Designing a minibinder against a Lacticaseibacillus bacteriocin immunity protein

The target is a bacteriocin immunity protein from Lacticaseibacillus, or possibly one domain of it.

Target sequence: MVAIMVSKDEVVQAMERLNTALAESHPNSDTARYVRQTLKNLTNSDGVAFTGTLQTFFNMAPSIKVSDNFAFSETEKALWDKVFSFKQLGSNLWGASL

The site is mostly helical, and the binder, a 90-residue miniprotein, meets it mainly with two helices of its own.

Starting binder sequence: GEEESEEDEALREELKRIFRNFVRGQRESNRIYERFFEESPDSPLRAEAEAQYQEDQEDYRENVLGYFKNFEGMDEEEAEEAAEELIAED

On the target, the site runs from Val48 through Asn59, Ser63 and Val66 to a loop at Asn69, and also takes in Lys87, Leu93 and Trp94. Every structure here is computed, and every gain, loss or tie is an estimate rather than a measurement. Each candidate is made from the best design so far and compared with it, and mutations always refer to the binder.

Candidate 1. Binding under Tyr33→Val and Glu62→Arg is predicted to be impaired. Tyr33, in the binder's first helix, lies against target Ser63 and Val66, whereas the shorter valine reaches only Ser63. Position 62, in the second helix, has no steady contact before or after. The lost reach is a plausible cause, but the pair cannot be separated here, and both are dropped.

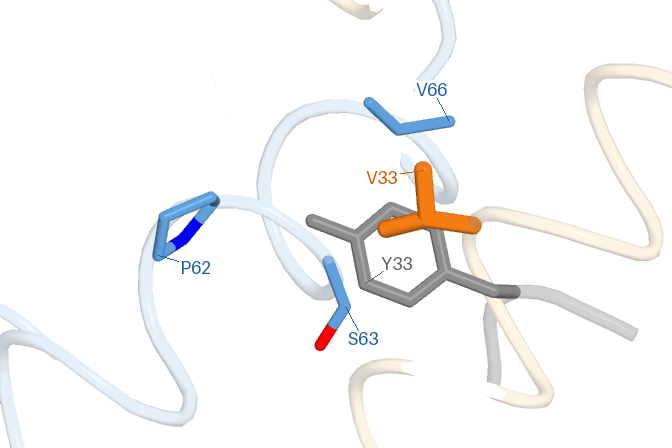
Tyr33→Val near target Pro62, Ser63 and Val66, with the old side chain gray, the new one orange and target residues blue. Dashes in these pictures mark polar contacts in a single prediction; the text follows the consensus of the predictions, so the two can differ.

Candidate 2. Carrying Ser29→Glu, the binder forms a much weaker predicted interaction. This first-helix serine hydrogen-bonds to target Ser63 and to the backbone of target Asn59. Glutamate still touches Ser63 but makes neither bond, probably because it is too long for the space. Serine stays.

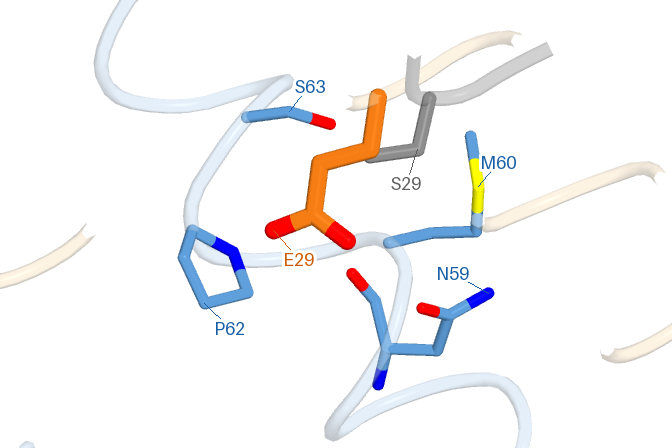
Ser29→Glu near target Asn59, Met60 and Ser63.

Candidate 3. Gly25→Gln yields a binder expected to grip the target about as firmly. The glycine, in the first helix, only grazes target Asn59 and Met60, while glutamine hydrogen-bonds to target Thr56 and rests against Thr56 and Met60. The cost of ordering a flexible side chain may offset these contacts. The mutation is not kept.

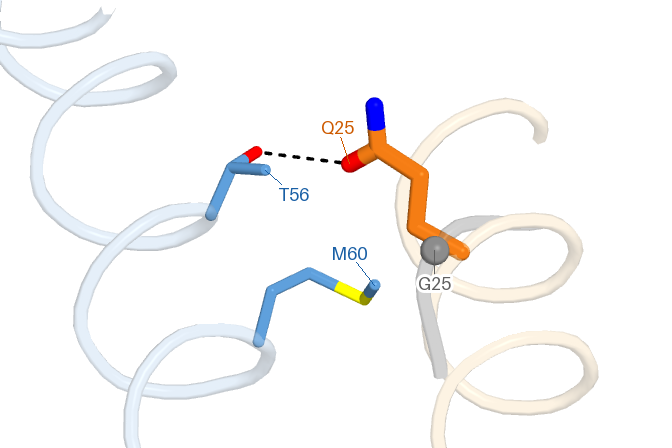
Gly25→Gln near target Thr56 and Met60.

Candidate 4. Predicted binding under Gly66→Trp is severely impaired. This second-helix glycine hardly meets target Trp94, whereas the new ring contacts target Asn92, Trp94, Gly95 and Leu98. Meanwhile, binder Tyr67 loses its hold on Trp94, so the added bulk may disrupt the existing fit. Glycine is retained.

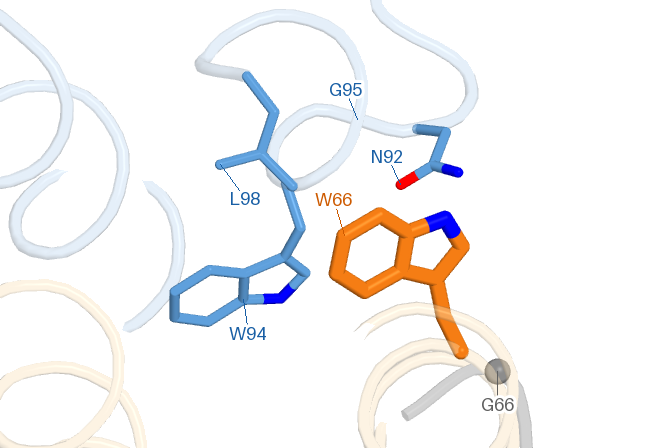
Gly66→Trp near target Asn92, Trp94, Gly95 and Leu98.

Candidate 5. With Tyr33→Lys, the modelled interaction is weaker. Lysine hydrogen-bonds to target Ser63 but gives up the tyrosine's contact with target Val66, and binder Phe36 and Leu45 lose contacts with the target loop. A polar bond seems a poor exchange for a ring covering a nonpolar side chain. Tyrosine stays.

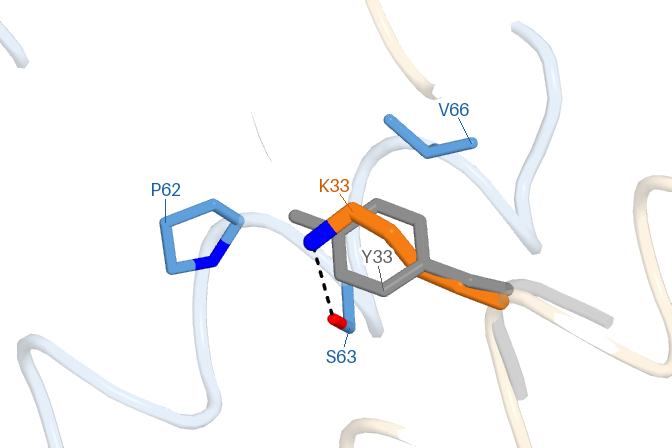
Tyr33→Lys near target Pro62, Ser63 and Val66.

Candidate 6. Gln26→Asn and Tyr67→Phe together yield a binder predicted to grip more firmly. In the first helix, Gln26 hydrogen-bonds to target Asn59, which the shorter asparagine only brushes. In the second, either ring at 67 lies against target Trp94. Binder Asn63 gains a hydrogen bond to Trp94, while binder Phe22 and Ser29 lose theirs to Asn59. These mixed changes do not clearly explain the gain. Both mutations are carried forward in the new best design so far.

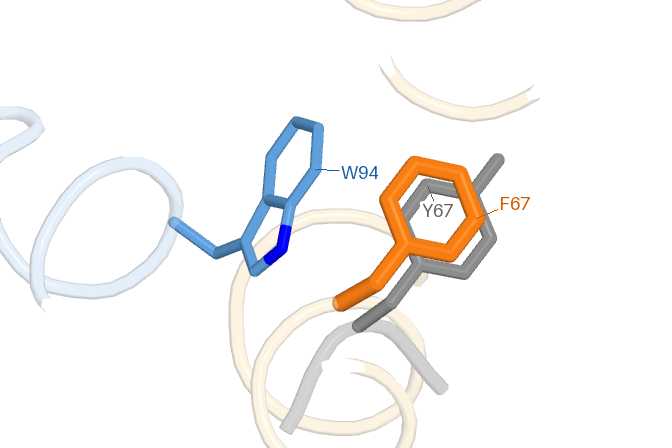
Tyr67→Phe beside target Trp94.

Candidate 7. Binding under the reversal Phe67→Tyr is predicted to be preserved. Both rings contact target Trp94, so the hydroxyl appears to matter little. This candidate differs from the start only by Gln26→Asn, which points to that mutation as the main source of the preceding gain. Phe67 remains.

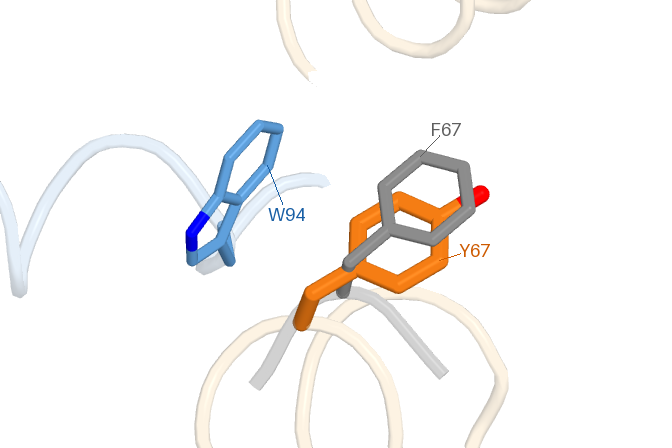
Phe67→Tyr beside target Trp94.

Candidate 8. Carrying Ser29→Leu, the binder forms a far weaker computed interaction. Leucine touches target Asn59 and Met60 but cannot make the serine's hydrogen bond to target Ser63. Since charged and nonpolar replacements both fare badly, the position probably needs small size, a hydroxyl or both. Leucine is discarded.

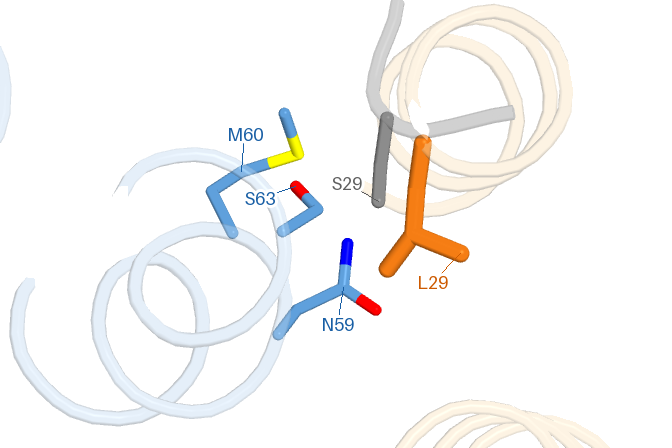
Ser29→Leu near target Asn59, Met60 and Ser63.

Candidate 9. Tyr33→His yields a binder expected to grip much less firmly. Histidine keeps the contact with target Ser63 but not the one with target Val66. Being aromatic is apparently not enough when the ring is smaller and more polar. The mutation is dropped.

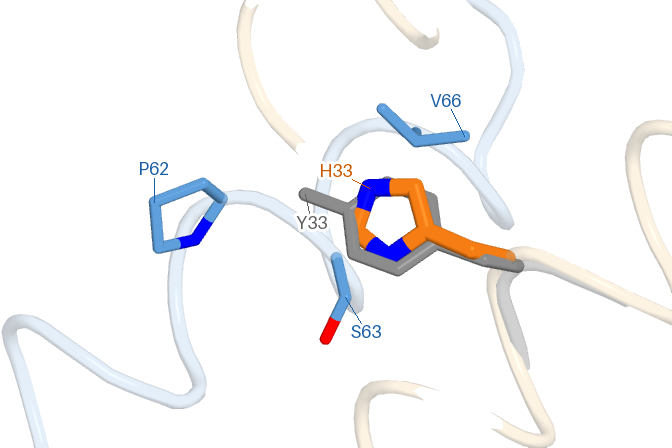
Tyr33→His near target Pro62, Ser63 and Val66.

Candidate 10. Modelled binding under Leu45→Phe is essentially unchanged. Leu45, early in the second helix, sits against target Asn69 and Phe70, and phenylalanine extends this to target Ala71. This edge of the site seems to have room for a larger nonpolar group without rewarding it. Leucine stays.

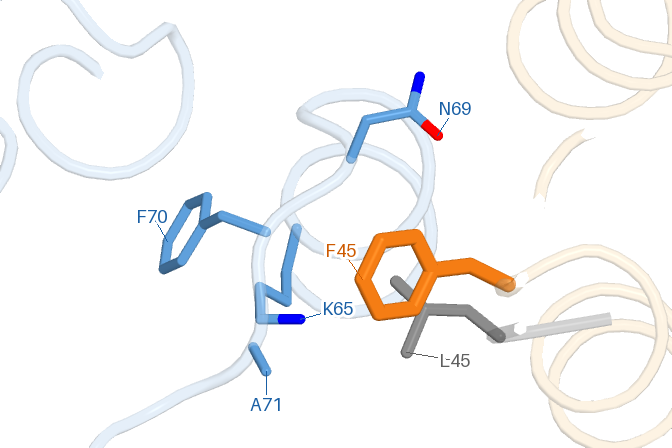
Leu45→Phe near target Asn69, Phe70 and Ala71.

Candidate 11. With Asn26→Ala and Gly66→Ala, the predicted interaction matches that of the best design so far. Like the asparagine, Ala26 only skims target Asn59, while Ala66 settles against target Trp94 more fully than glycine does. Unless the two effects cancel, position 26 does not need an amide, and position 66 tolerates a methyl group. Neither mutation is kept.

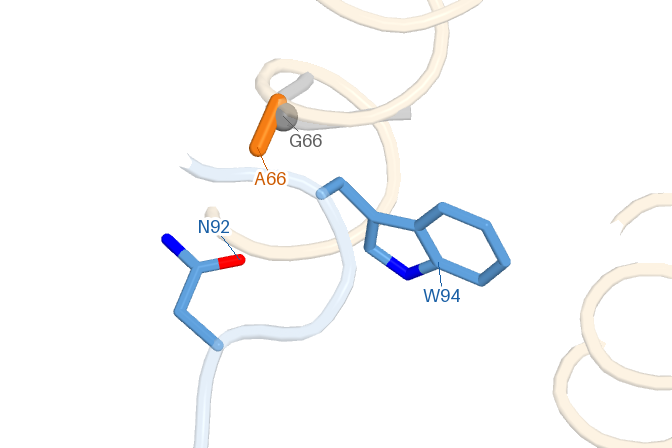
Gly66→Ala near target Asn92 and Trp94.

Candidate 12. Tyr33→Asn yields a binder with a much looser predicted grip. Asparagine hydrogen-bonds to target Ser63 but misses target Val66, and the salt bridge from binder Glu55 to target Lys87 also goes. All four replacements of Tyr33 lose Val66, which suggests that this contact matters, although it does not explain why some cost more than others. Tyrosine is retained.

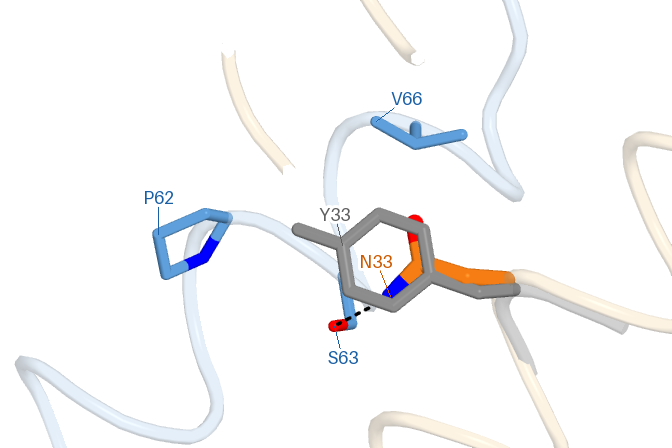
Tyr33→Asn near target Pro62, Ser63 and Val66.

Candidate 13. Binding under Gly25→Ser is predicted to be improved. Where glycine scarcely touches the target, serine hydrogen-bonds to its Asn59 and nestles against its Met60. The glutamine tried here bonds to target Thr56 instead, so the benefit may come from reaching Asn59 with a short side chain that has little flexibility to lose. Ser25 joins Asn26 and Phe67 in the best design so far.

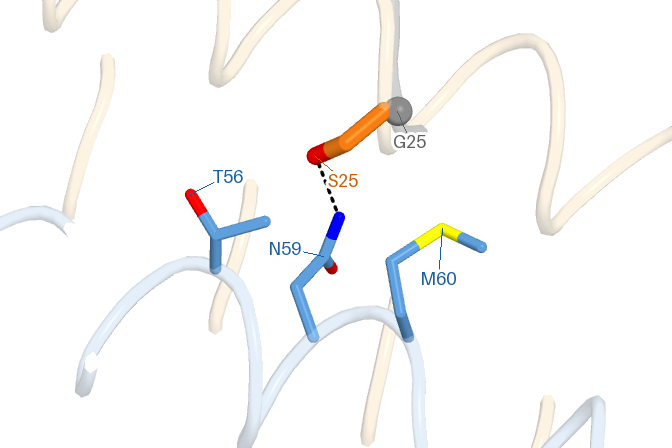
Gly25→Ser near target Thr56, Asn59 and Met60.

Candidate 14. Carrying Phe22→Tyr, the binder forms an interaction of about the same computed strength. Either ring at this first-helix position lies against target Gln55 and Asn59, and the hydroxyl adds no bond. Binder Asn63 loses its hydrogen bonds to target Trp94 with no evident net cost. Phenylalanine stays.

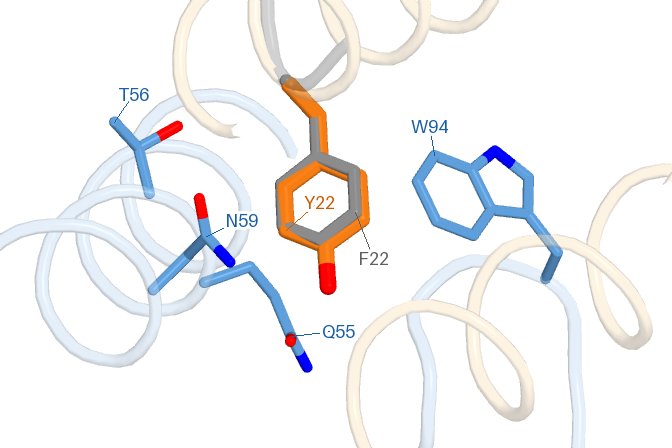
Phe22→Tyr near target Gln55, Asn59 and Trp94.

Candidate 15. Glu34→Asp yields a binder expected to grip just as firmly. Neither residue at this first-helix position makes steady contact with the target, and the charge is the same, so a tie is unsurprising. The mutation is not adopted.

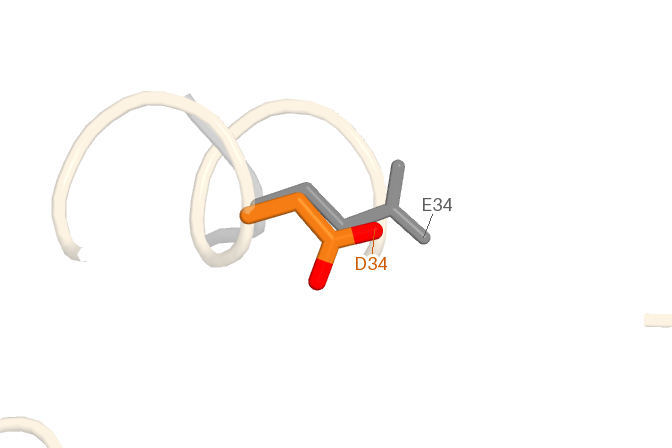
Glu34→Asp, with no target residue close enough to be drawn.

Candidate 16. Predicted binding under Asn63→His is preserved. The asparagine, in the second helix, hydrogen-bonds to target Trp94, whereas histidine bonds to target Gln55 and touches Gln55 and Gly90. One set of polar contacts appears to stand in for the other. Asparagine remains.

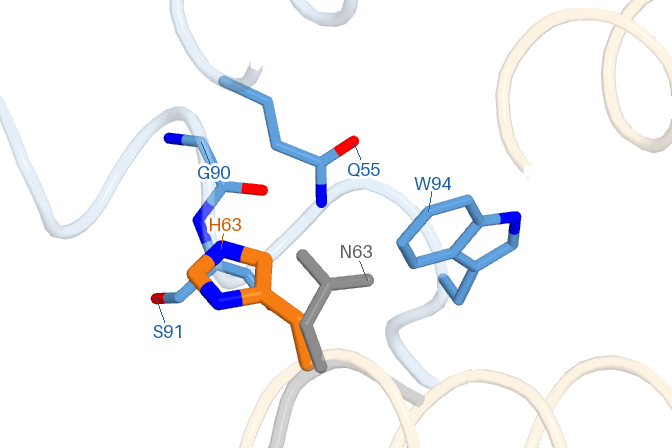
Asn63→His near target Gln55, Gly90 and Trp94.

Candidate 17. With Asp75→Ser, the modelled interaction is about as strong as before. This binder loop position has no steady target contact with either side chain. Binder Phe36 and Leu45 pick up contacts with target Asn69 and Phe70, respectively, but to no apparent benefit. Aspartate stays.

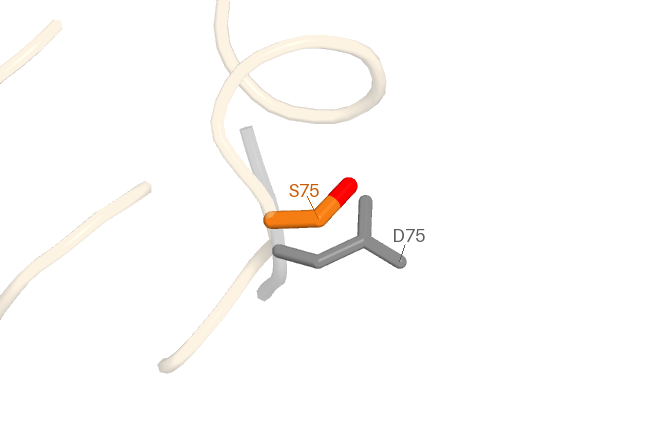
Asp75→Ser, with no target residue close enough to be drawn.

Candidate 18. Phe36→Leu and Gly66→Ala yield a binder predicted to grip less firmly. Phe36, in the first helix, covers target Val66, which leucine hardly reaches, and Ala66 only grazes target Trp94 and Gly95. Binder Ala49 also loses contact with Val66, and binder Ser43 loses its hydrogen bond to target Asn69. Since Gly66→Ala is tolerated in candidate 11, the leucine is the likelier cause, though it is never tested alone. Both are dropped.

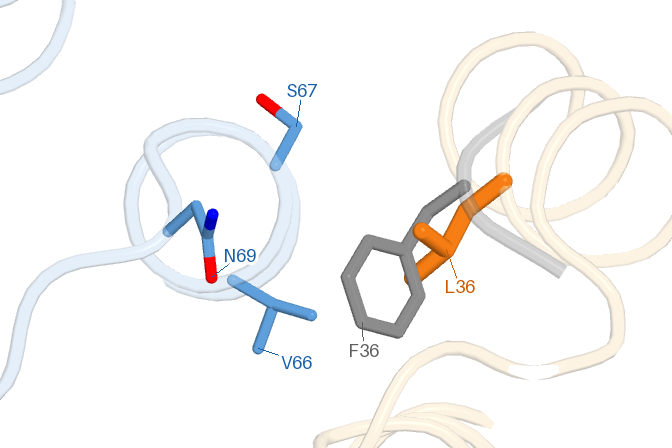
Phe36→Leu near target Val66, Ser67 and Asn69.

The best design overall is candidate 13, which carries Gly25→Ser, Gln26→Asn and Tyr67→Phe. It is predicted to bind far better than the starting design, and its interface is modelled with confidence.

Final binder sequence: GEEESEEDEALREELKRIFRNFVRSNRESNRIYERFFEESPDSPLRAEAEAQYQEDQEDYRENVLGFFKNFEGMDEEEAEEAAEELIAED

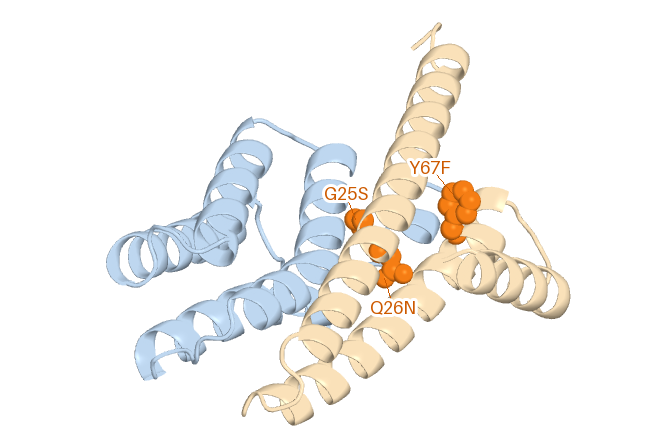
The final complex, with the target pale blue, the binder pale orange and the side chains that differ from the start shown as orange spheres.

The predictions favor a binder that sets short side chains against target Asn59, Met60 and Ser63. Serine at binder position 25 bonds to Asn59, and serine at 29 bonds to Ser63. Position 26 does better with asparagine than with glutamine, and alanine may serve too. Next to these, the predictions favor large rings over target Val66: tyrosine at binder position 33 and probably phenylalanine at 36.

Phenylalanine and tyrosine do about equally well at binder position 22, against target Gln55 and Asn59, and at 67, against target Trp94. Binder position 66 is best kept small, while 45 accepts leucine or phenylalanine and 63 accepts asparagine or histidine. The final model also has binder Leu11, Leu15, Ile18 and Phe19 forming a nonpolar face against target Val48, Leu93 and Trp94, and a salt bridge from binder Asp59 to target Lys87, though no candidate mutates these residues.

The changes to avoid, by these predictions, are larger side chains at binder position 29, tryptophan at 66, and replacements that uncover target Val66. An added contact or hydrogen bond is not enough in itself, and it appears to help only when the side chain suits the space and leaves the surrounding fit intact.